# Mutating an antibody Fv against bacterial thioredoxin

The target is bacterial thioredoxin: MHNVKNKAIILTNENFNHRVLENVLPVMVLFSASWSGSSDIMTPIIEQLALEFSSKLAFAKIDADKYGEISVKLGIDSVPTLLFFKNGRVVDRLTGVISKGKLGEKLKSLLEH

The starting Fv, with its heavy (HC) and light (LC) chains each numbered sequentially: VH: EVQLQQSGAELVRPGALVKLSCKASGFSFDLPKFHWVKQRPEQGLELIGWIHTDIGWTIYDPKFQDKASITADTSSNTAYLQLSSLTSEDTAVYYCARGGPGGMKYWGQGTTLTVSS VL: DIKMTQSPSSMSASLGESVTITCKASRDIDDGLSWYQQKPWKSPKTLIYYADNLMDGVPSRFSGSGSGQDYSLTISSLESDDTATYYCLQHYLTPATFGSGTKLELK

Predicted complex (target, then binder):
Amino acid sequence: MHNVKNKAIILTNENFNHRVLENVLPVMVLFSASWSGSSDIMTPIIEQLALEFSSKLAFAKIDADKYGEISVKLGIDSVPTLLFFKNGRVVDRLTGVISKGKLGEKLKSLLEH
Amino acid sequence: EVQLQQSGAELVRPGALVKLSCKASGFSFDLPKFHWVKQRPEQGLELIGWIHTDIGWTIYDPKFQDKASITADTSSNTAYLQLSSLTSEDTAVYYCARGGPGGMKYWGQGTTLTVSS
Amino acid sequence: DIKMTQSPSSMSASLGESVTITCKASRDIDDGLSWYQQKPWKSPKTLIYYADNLMDGVPSRFSGSGSGQDYSLTISSLESDDTATYYCLQHYLTPATFGSGTKLELK
Repeated sequence: MHNVKNKAIILTNENFNHRVLENVLPVMVLFSASWSGSSDIMTPIIEQLALEFSSKLAFAKIDADKYGEISVKLGIDSVPTLLFFKNGRVVDRLTGVISKGKLGEKLKSLLEH
Repeated sequence: EVQLQQSGAELVRPGALVKLSCKASGFSFDLPKFHWVKQRPEQGLELIGWIHTDIGWTIYDPKFQDKASITADTSSNTAYLQLSSLTSEDTAVYYCARGGPGGMKYWGQGTTLTVSS
Repeated sequence: DIKMTQSPSSMSASLGESVTITCKASRDIDDGLSWYQQKPWKSPKTLIYYADNLMDGVPSRFSGSGSGQDYSLTISSLESDDTATYYCLQHYLTPATFGSGTKLELK
């Protein structure tokens, strides 16, 4: 399948529908901001997990400030925030920094169901 | 079984307003987007817009921004297309579509709208 | 907006032949393209999503290819049931855009 890469997909207003809502794979979306060091920490973590889950999960990130309309519609109050989408629906939400190990276990659990 | 059931044919006068409906059944864990598509023979298929009912997004092609209004009733799993200031150019078959990869695997049967003086 | 240029607008072909229909997008759409078949008086049917992924139940003689701005639908071993109009749809960038359609008739 196309877009099975070890880099997170960079989201904008224009491609959010295609890359997230219409994706056949579940998608983990990192909401970040340029002013947030803790959200910067999350980028390499999700990219490492993208390798481990490459055929089962897509990974993406979006600047929450630049795309504030999307952030408001999805209830993003802080960064970093991770949203897990399955079939275009939000099925889980995690706020704050989380370790690779803990996030990996969370993803295994979410993908089993 | 997955199904999109559209409202019946409409014959209306120019300048009128019409509201078409599309009721979904069997779509439990799919992308909750209803798409509306217009078809005149010479223009082929044209996307009017869509509504994502879970997150409240409604998107229109700019051509239809001042013509169409898309709404939904989540309790009845029904989407609506309202067309205003009708002219002969609005005479067409209108389809709704939803589900599957890309969000448009399943299509309703179409509703014929005829605008005649 | 993204403009989709679909060609040819119509074609005739014989049973057993292969045909190719093309769509060119005005900018890179990163495989966000689907192909639809519409038979006379019927609703469209999805054949292919994400450029080259065949929908369940669609015969393998249908195939999609391409990337970037240039995409193709190929129908091999044509059968009489393939008489239809074929449309591409880019759904990578909002708003999504259909191609103008290709009417295929069997001789």

All structures and binding outcomes here are computed predictions, not measurements.

## HC Ile55Phe / LC Tyr92Glu

HC Ile55 in CDR-H2 rests on the target's Leu74, and LC Tyr92 in CDR-L3 lies against its His18. With both mutated, predicted affinity rises, and this candidate becomes the incumbent.

HC Phe55 reaches both Leu74 and Val90 on the target, while LC Glu92 hydrogen-bonds to His18 and forms a salt bridge with Arg19. Both changes make chemical sense, but their contributions cannot be separated.

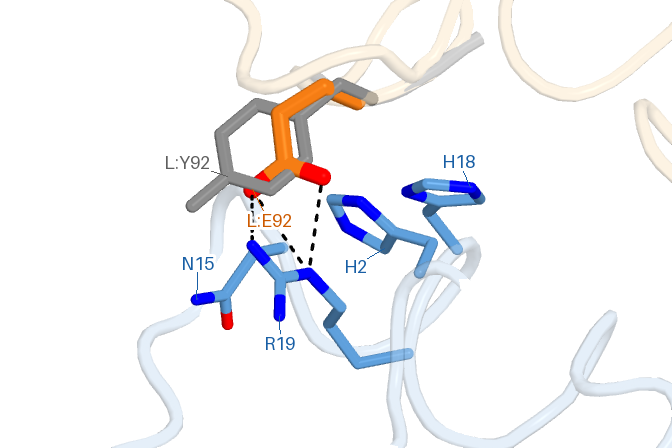
LC Tyr92Glu near target Asn15, His18 and Arg19, with the old side chain gray, the new one orange and the target blue. The close-ups each come from a single predicted structure, whose polar contacts are dashed; some don't hold up in repeat predictions, and the text doesn't count them.

## HC Phe55Gly

HC Phe55 covers the target's Leu74 and Val90. When it becomes glycine, the modelled interface deteriorates. No lasting contact remains here, suggesting that covering this hydrophobic patch matters.

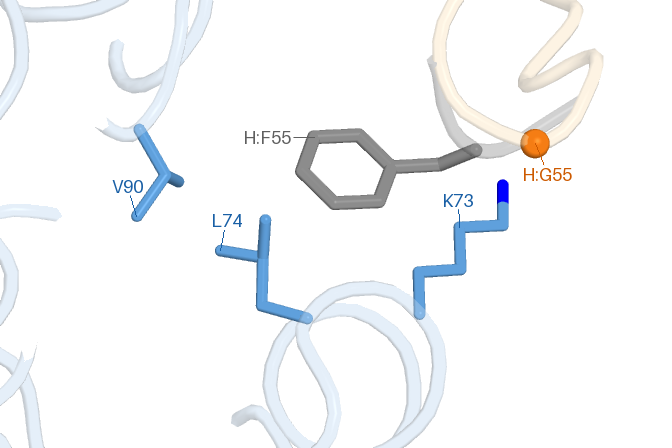
HC Phe55Gly with target Lys73, Leu74 and Val90.

## LC His91Ser

In the incumbent, LC His91 of CDR-L3 leans on the target's His18. Serine here is predicted to stabilize the complex and is kept. It hydrogen-bonds to His18, while LC Glu92 gives up its own bond to that residue. A small polar group may fit better beside the target's helix.

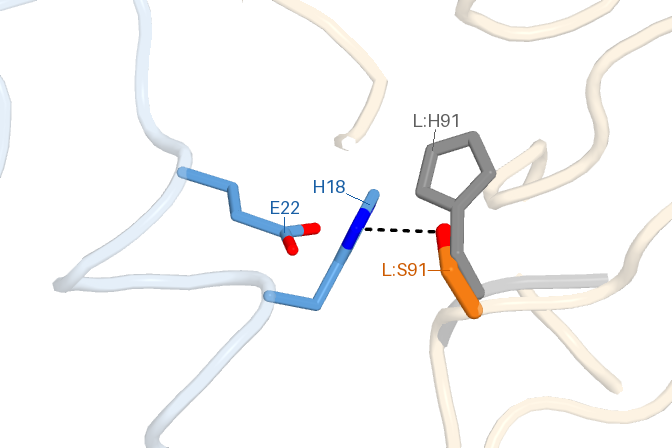
LC His91Ser with target His18 and Glu22.

## LC Gly32Arg

LC Gly32 in CDR-L1 only grazes the target's His18. With arginine, predicted binding is sharply reduced. The model cannot place this candidate reliably, so crowding near His18 is only a guess.

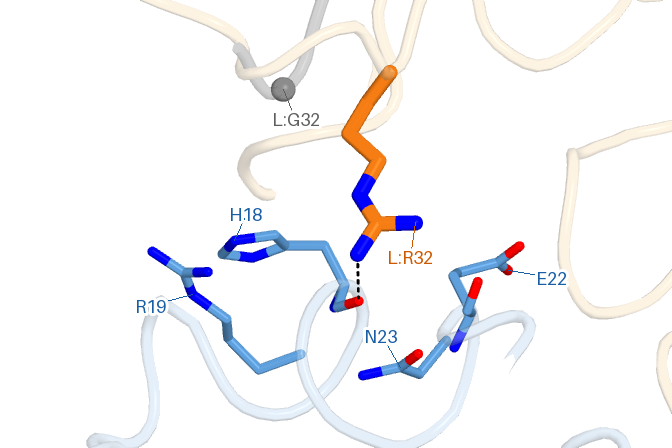
LC Gly32Arg with target His18, Arg19, Glu22 and Asn23.

## HC Phe55Tyr

This mutation adds a hydroxyl to the ring lying on the target's Leu74 and Val90. It is computed to be unfavorable. Tyrosine keeps both contacts, although HC Asp54 no longer packs against target Arg89. The contacts give no clear explanation; perhaps the hydroxyl is costly to bury on a nonpolar patch.

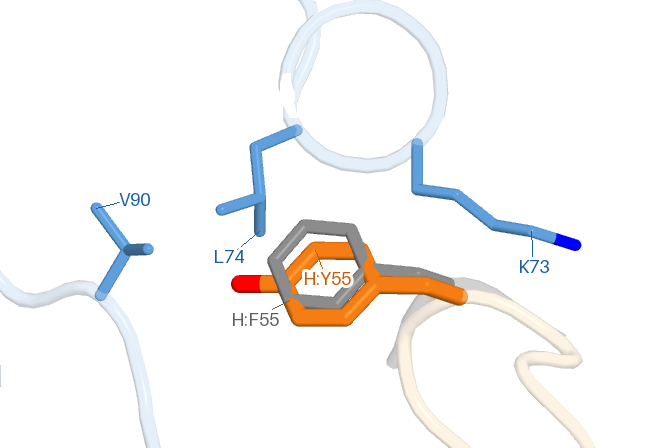
HC Phe55Tyr with target Lys73, Leu74 and Val90.

## HC Leu31Asn / HC Phe55Ser

HC Leu31 in CDR-H1 brushes the target's Arg89, and HC Phe55 still sits on Leu74 and Val90. Replacing both lowers predicted affinity.

HC Asn31 hydrogen-bonds to the target's Leu21 backbone and contacts Asn87, but HC Ser55 only skims Lys73 and Leu74. Losing the ring probably hurts, as it did with glycine, though the asparagine's share is unknown.

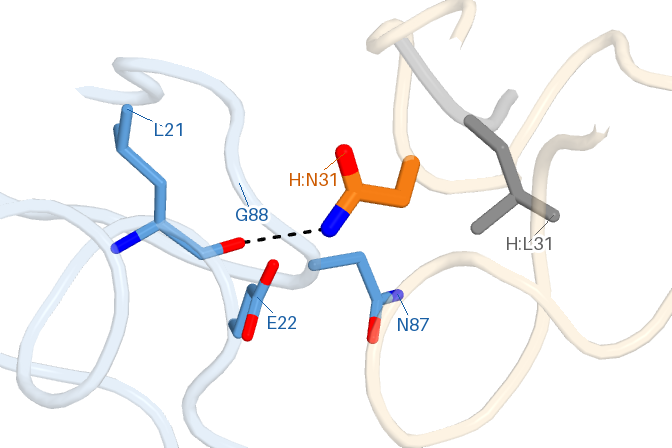
HC Leu31Asn with target Leu21, Glu22, Asn87 and Gly88.

## HC Phe29Val / HC Gly56Asp

Neither HC Phe29 in CDR-H1 nor HC Gly56 in CDR-H2 touches the incumbent's target consistently. With the pair mutated, the modelled interface improves, making this the new incumbent.

HC Val29 lightly touches target Arg89, and HC Asp56 makes a backbone hydrogen bond to Lys73. An acid beside that lysine is plausible, but neither mutation is tested alone. HC Asp54 again loses its packing on Arg89, so that loss is a weak explanation for the HC Phe55Tyr result.

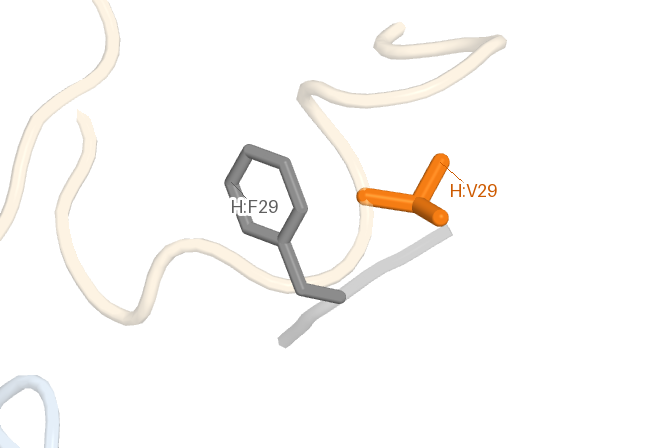
HC Phe29Val, with the old binder laid onto the new pose and no target residue close enough to draw.

## HC Leu31Arg

HC Leu31 now hydrogen-bonds through its backbone to the target's Arg89. Arginine in its place is predicted to destabilize the complex.

It bonds to the target backbone at Leu21 and Asn23 and lies against Glu22 and Asn87. However, HC Asp30 loses its backbone bond to Arg89, and HC Pro32 leaves Gly88. The new contacts may come at the cost of how CDR-H1 is seated.

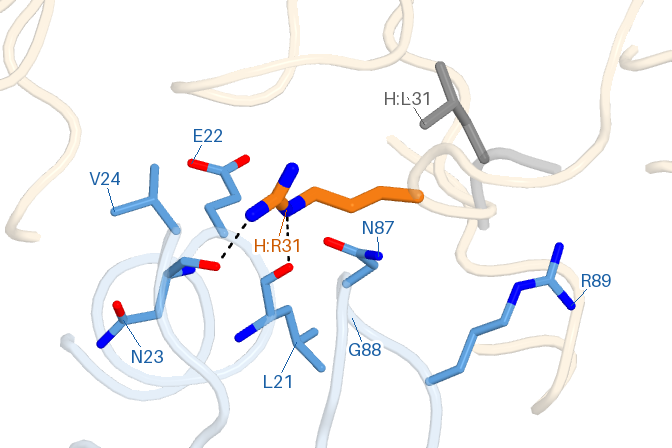
HC Leu31Arg with target Leu21, Glu22, Asn23, Val24, Asn87, Gly88 and Arg89.

## LC Gly32Tyr

LC Gly32, in slight contact with the target's His18, now becomes aromatic. Predicted affinity falls steeply. The tyrosine packs against His18 and Arg19, but LC Tyr50 loses its hold on His18 and Val24. Together with the arginine result, this suggests there is little room for bulk here.

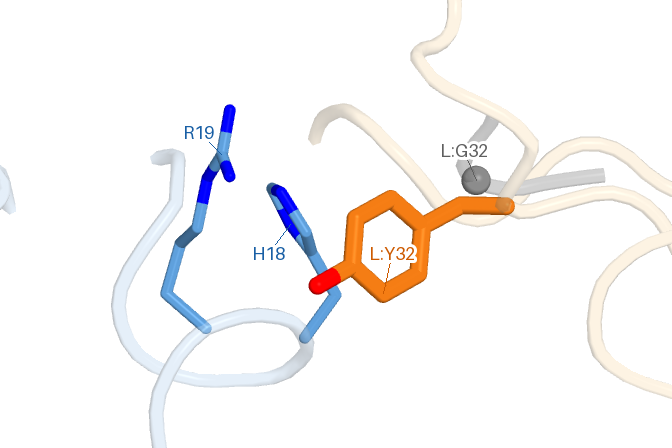
LC Gly32Tyr with target His18 and Arg19.

## HC Lys33Tyr

HC Lys33 in CDR-H1 hydrogen-bonds to the target's Asn17, lies along Leu21 and forms a salt bridge with Glu22. Tyrosine is computed to be strongly unfavorable. No trustworthy pose emerges, but a rigid, neutral ring is unlikely to replace a flexible chain whose charged tip pairs with Glu22.

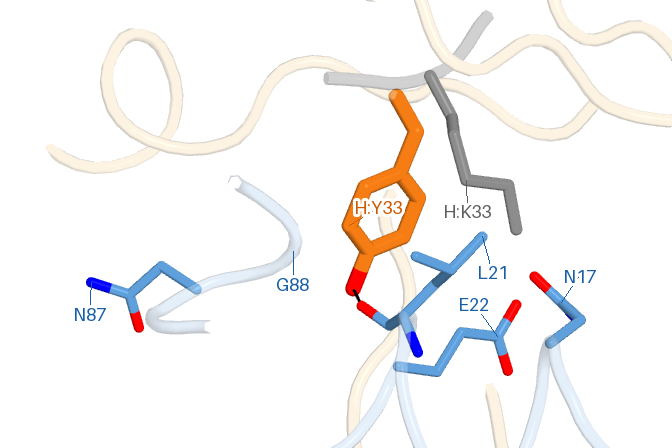
HC Lys33Tyr with target Asn17, Leu21, Glu22, Asn87 and Gly88.

## HC His52Ala

HC His52 in CDR-H2 rests on the target's Leu21 and hydrogen-bonds to the Gly88 backbone. With alanine, the modelled interface deteriorates markedly. Both contacts vanish, and HC Pro32 comes off target Arg89. The imidazole seems valuable because it supplies both a packing face and a polar edge.

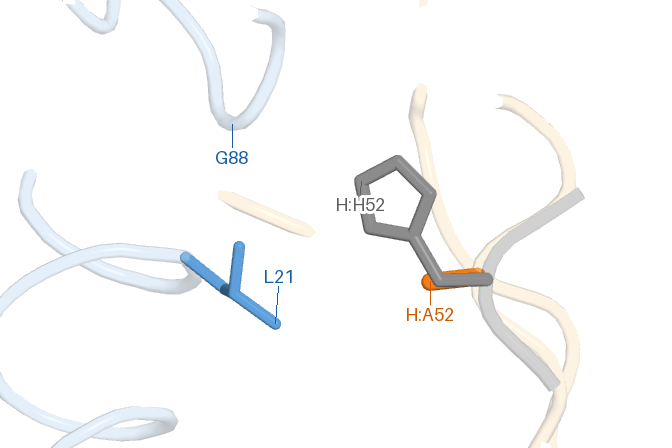
HC His52Ala with target Leu21 and Gly88.

## HC Gly103Phe

HC Gly103 in CDR-H3 just reaches the target's Glu22. Phenylalanine greatly reduces predicted binding. The ring finds no stable partner on the target, and HC Trp50 loses contact with target Leu21. The bulk may distort the loop, although the contacts do not establish this.

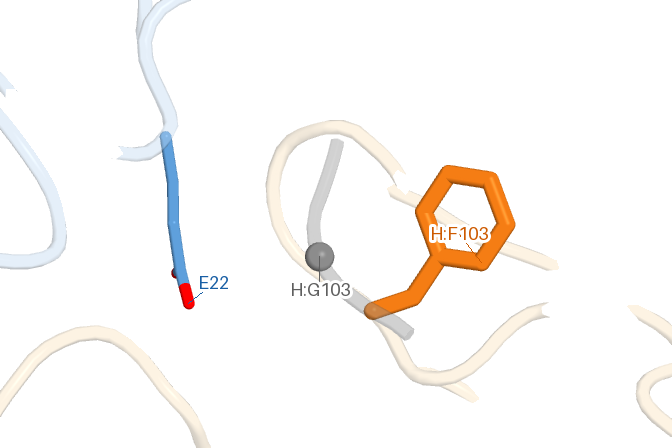
HC Gly103Phe with target Glu22.

## LC Asp30Gly

LC Asp30 in CDR-L1 forms a salt bridge with the target's Arg19. With glycine, predicted binding is improved, and the mutation joins the incumbent.

Glycine makes no persistent contact, but neighboring LC Asp31 gains a hydrogen bond to target His18. A more flexible loop may allow this, and the bridge may be dispensable because LC Glu92 already pairs with Arg19.

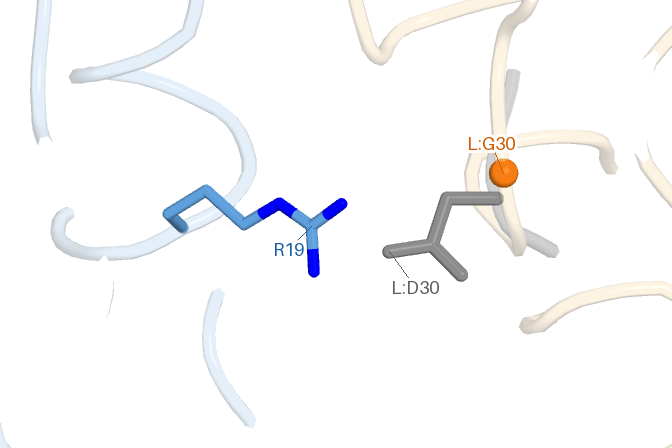
LC Asp30Gly with target Arg19.

## LC Gly32Tyr / LC Ser91Pro

LC Gly32 sits at the edge of the target's His18, to which LC Ser91 hydrogen-bonds. The double mutation is predicted to destabilize the complex severely.

LC Tyr32 contacts His18 and hydrogen-bonds to Arg19, while LC Pro91 merely grazes Asn17, His18 and Glu22. LC Asp31 and LC Tyr50 also lose contacts with His18. Tyrosine alone already carried a large predicted penalty, so the proline's effect is unclear.

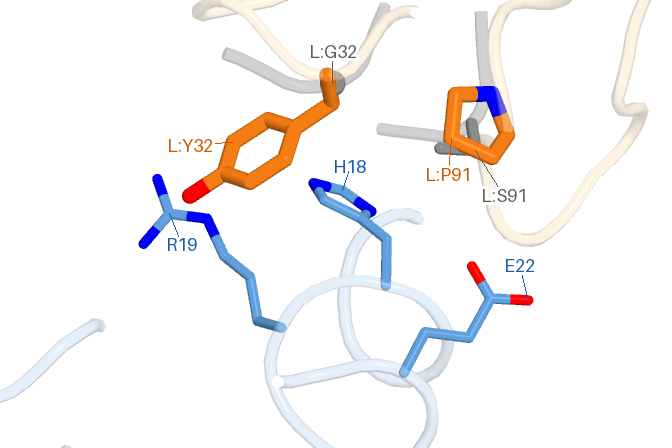
LC Gly32Tyr / LC Ser91Pro with target His18, Arg19 and Glu22.

## HC Pro32Ile / HC Trp57Tyr

HC Pro32 in CDR-H1 lies on the target's Gly88 and Arg89, and HC Trp57 in CDR-H2 spans Phe16, Leu21, Ile70 and Lys73. Mutating both makes predicted affinity fall a long way.

HC Ile32 keeps the proline's contacts and adds Leu21, which HC Lys33 loses. HC Tyr57 no longer reaches Ile70. The smaller ring, a rearranged CDR-H1 or both could be responsible.

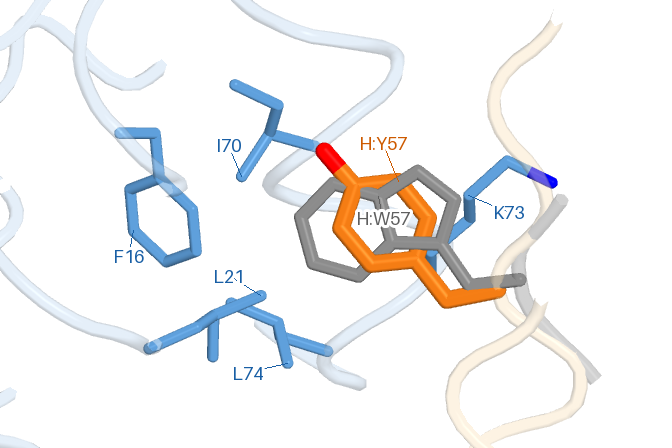
HC Trp57Tyr with target Phe16, Leu21, Ile70, Lys73 and Leu74.

## The final design

The best design is the incumbent established by LC Asp30Gly: VH: EVQLQQSGAELVRPGALVKLSCKASGFSVDLPKFHWVKQRPEQGLELIGWIHTDFDWTIYDPKFQDKASITADTSSNTAYLQLSSLTSEDTAVYYCARGGPGGMKYWGQGTTLTVSS VL: DIKMTQSPSSMSASLGESVTITCKASRDIGDGLSWYQQKPWKSPKTLIYYADNLMDGVPSRFSGSGSGQDYSLTISSLESDDTATYYCLQSELTPATFGSGTKLELK

It carries HC Phe29Val / Ile55Phe / Gly56Asp and LC Asp30Gly / His91Ser / Tyr92Glu. Its predicted binding is much improved over the start, and its interface is modelled with confidence.

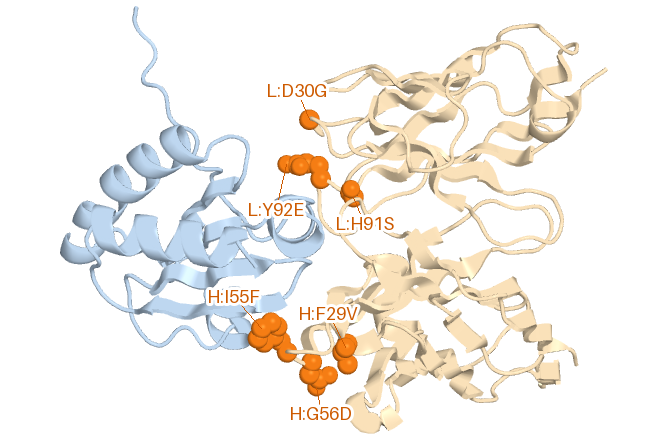
The final complex, with the target pale blue, the binder pale orange and the mutated side chains as orange spheres.

## What this thioredoxin wants from a binder

The predictions favor aromatic cover for the target's hydrophobic surface: phenylalanine at HC 55 over Leu74 and Val90, and probably tryptophan at HC 57 across Phe16, Leu21, Ile70 and Lys73. They also favor residues that combine packing with polar bonds, namely HC Lys33 at Asn17, Leu21 and Glu22, and HC His52 between Leu21 and Gly88.

Around the target's His18 and Arg19, the modelled preference is for compact or polar residues. LC Ser91 and LC Asp31 bond to His18, LC Glu92 pairs with Arg19, and glycine at LC 30 may help the loop settle.

The predictions argue against bulk at LC 32 and HC 103, arginine at HC 31, and small or hydroxyl-bearing residues at HC 55. New contacts that displace a neighbor's, as with LC Tyr32, can leave predicted binding weaker.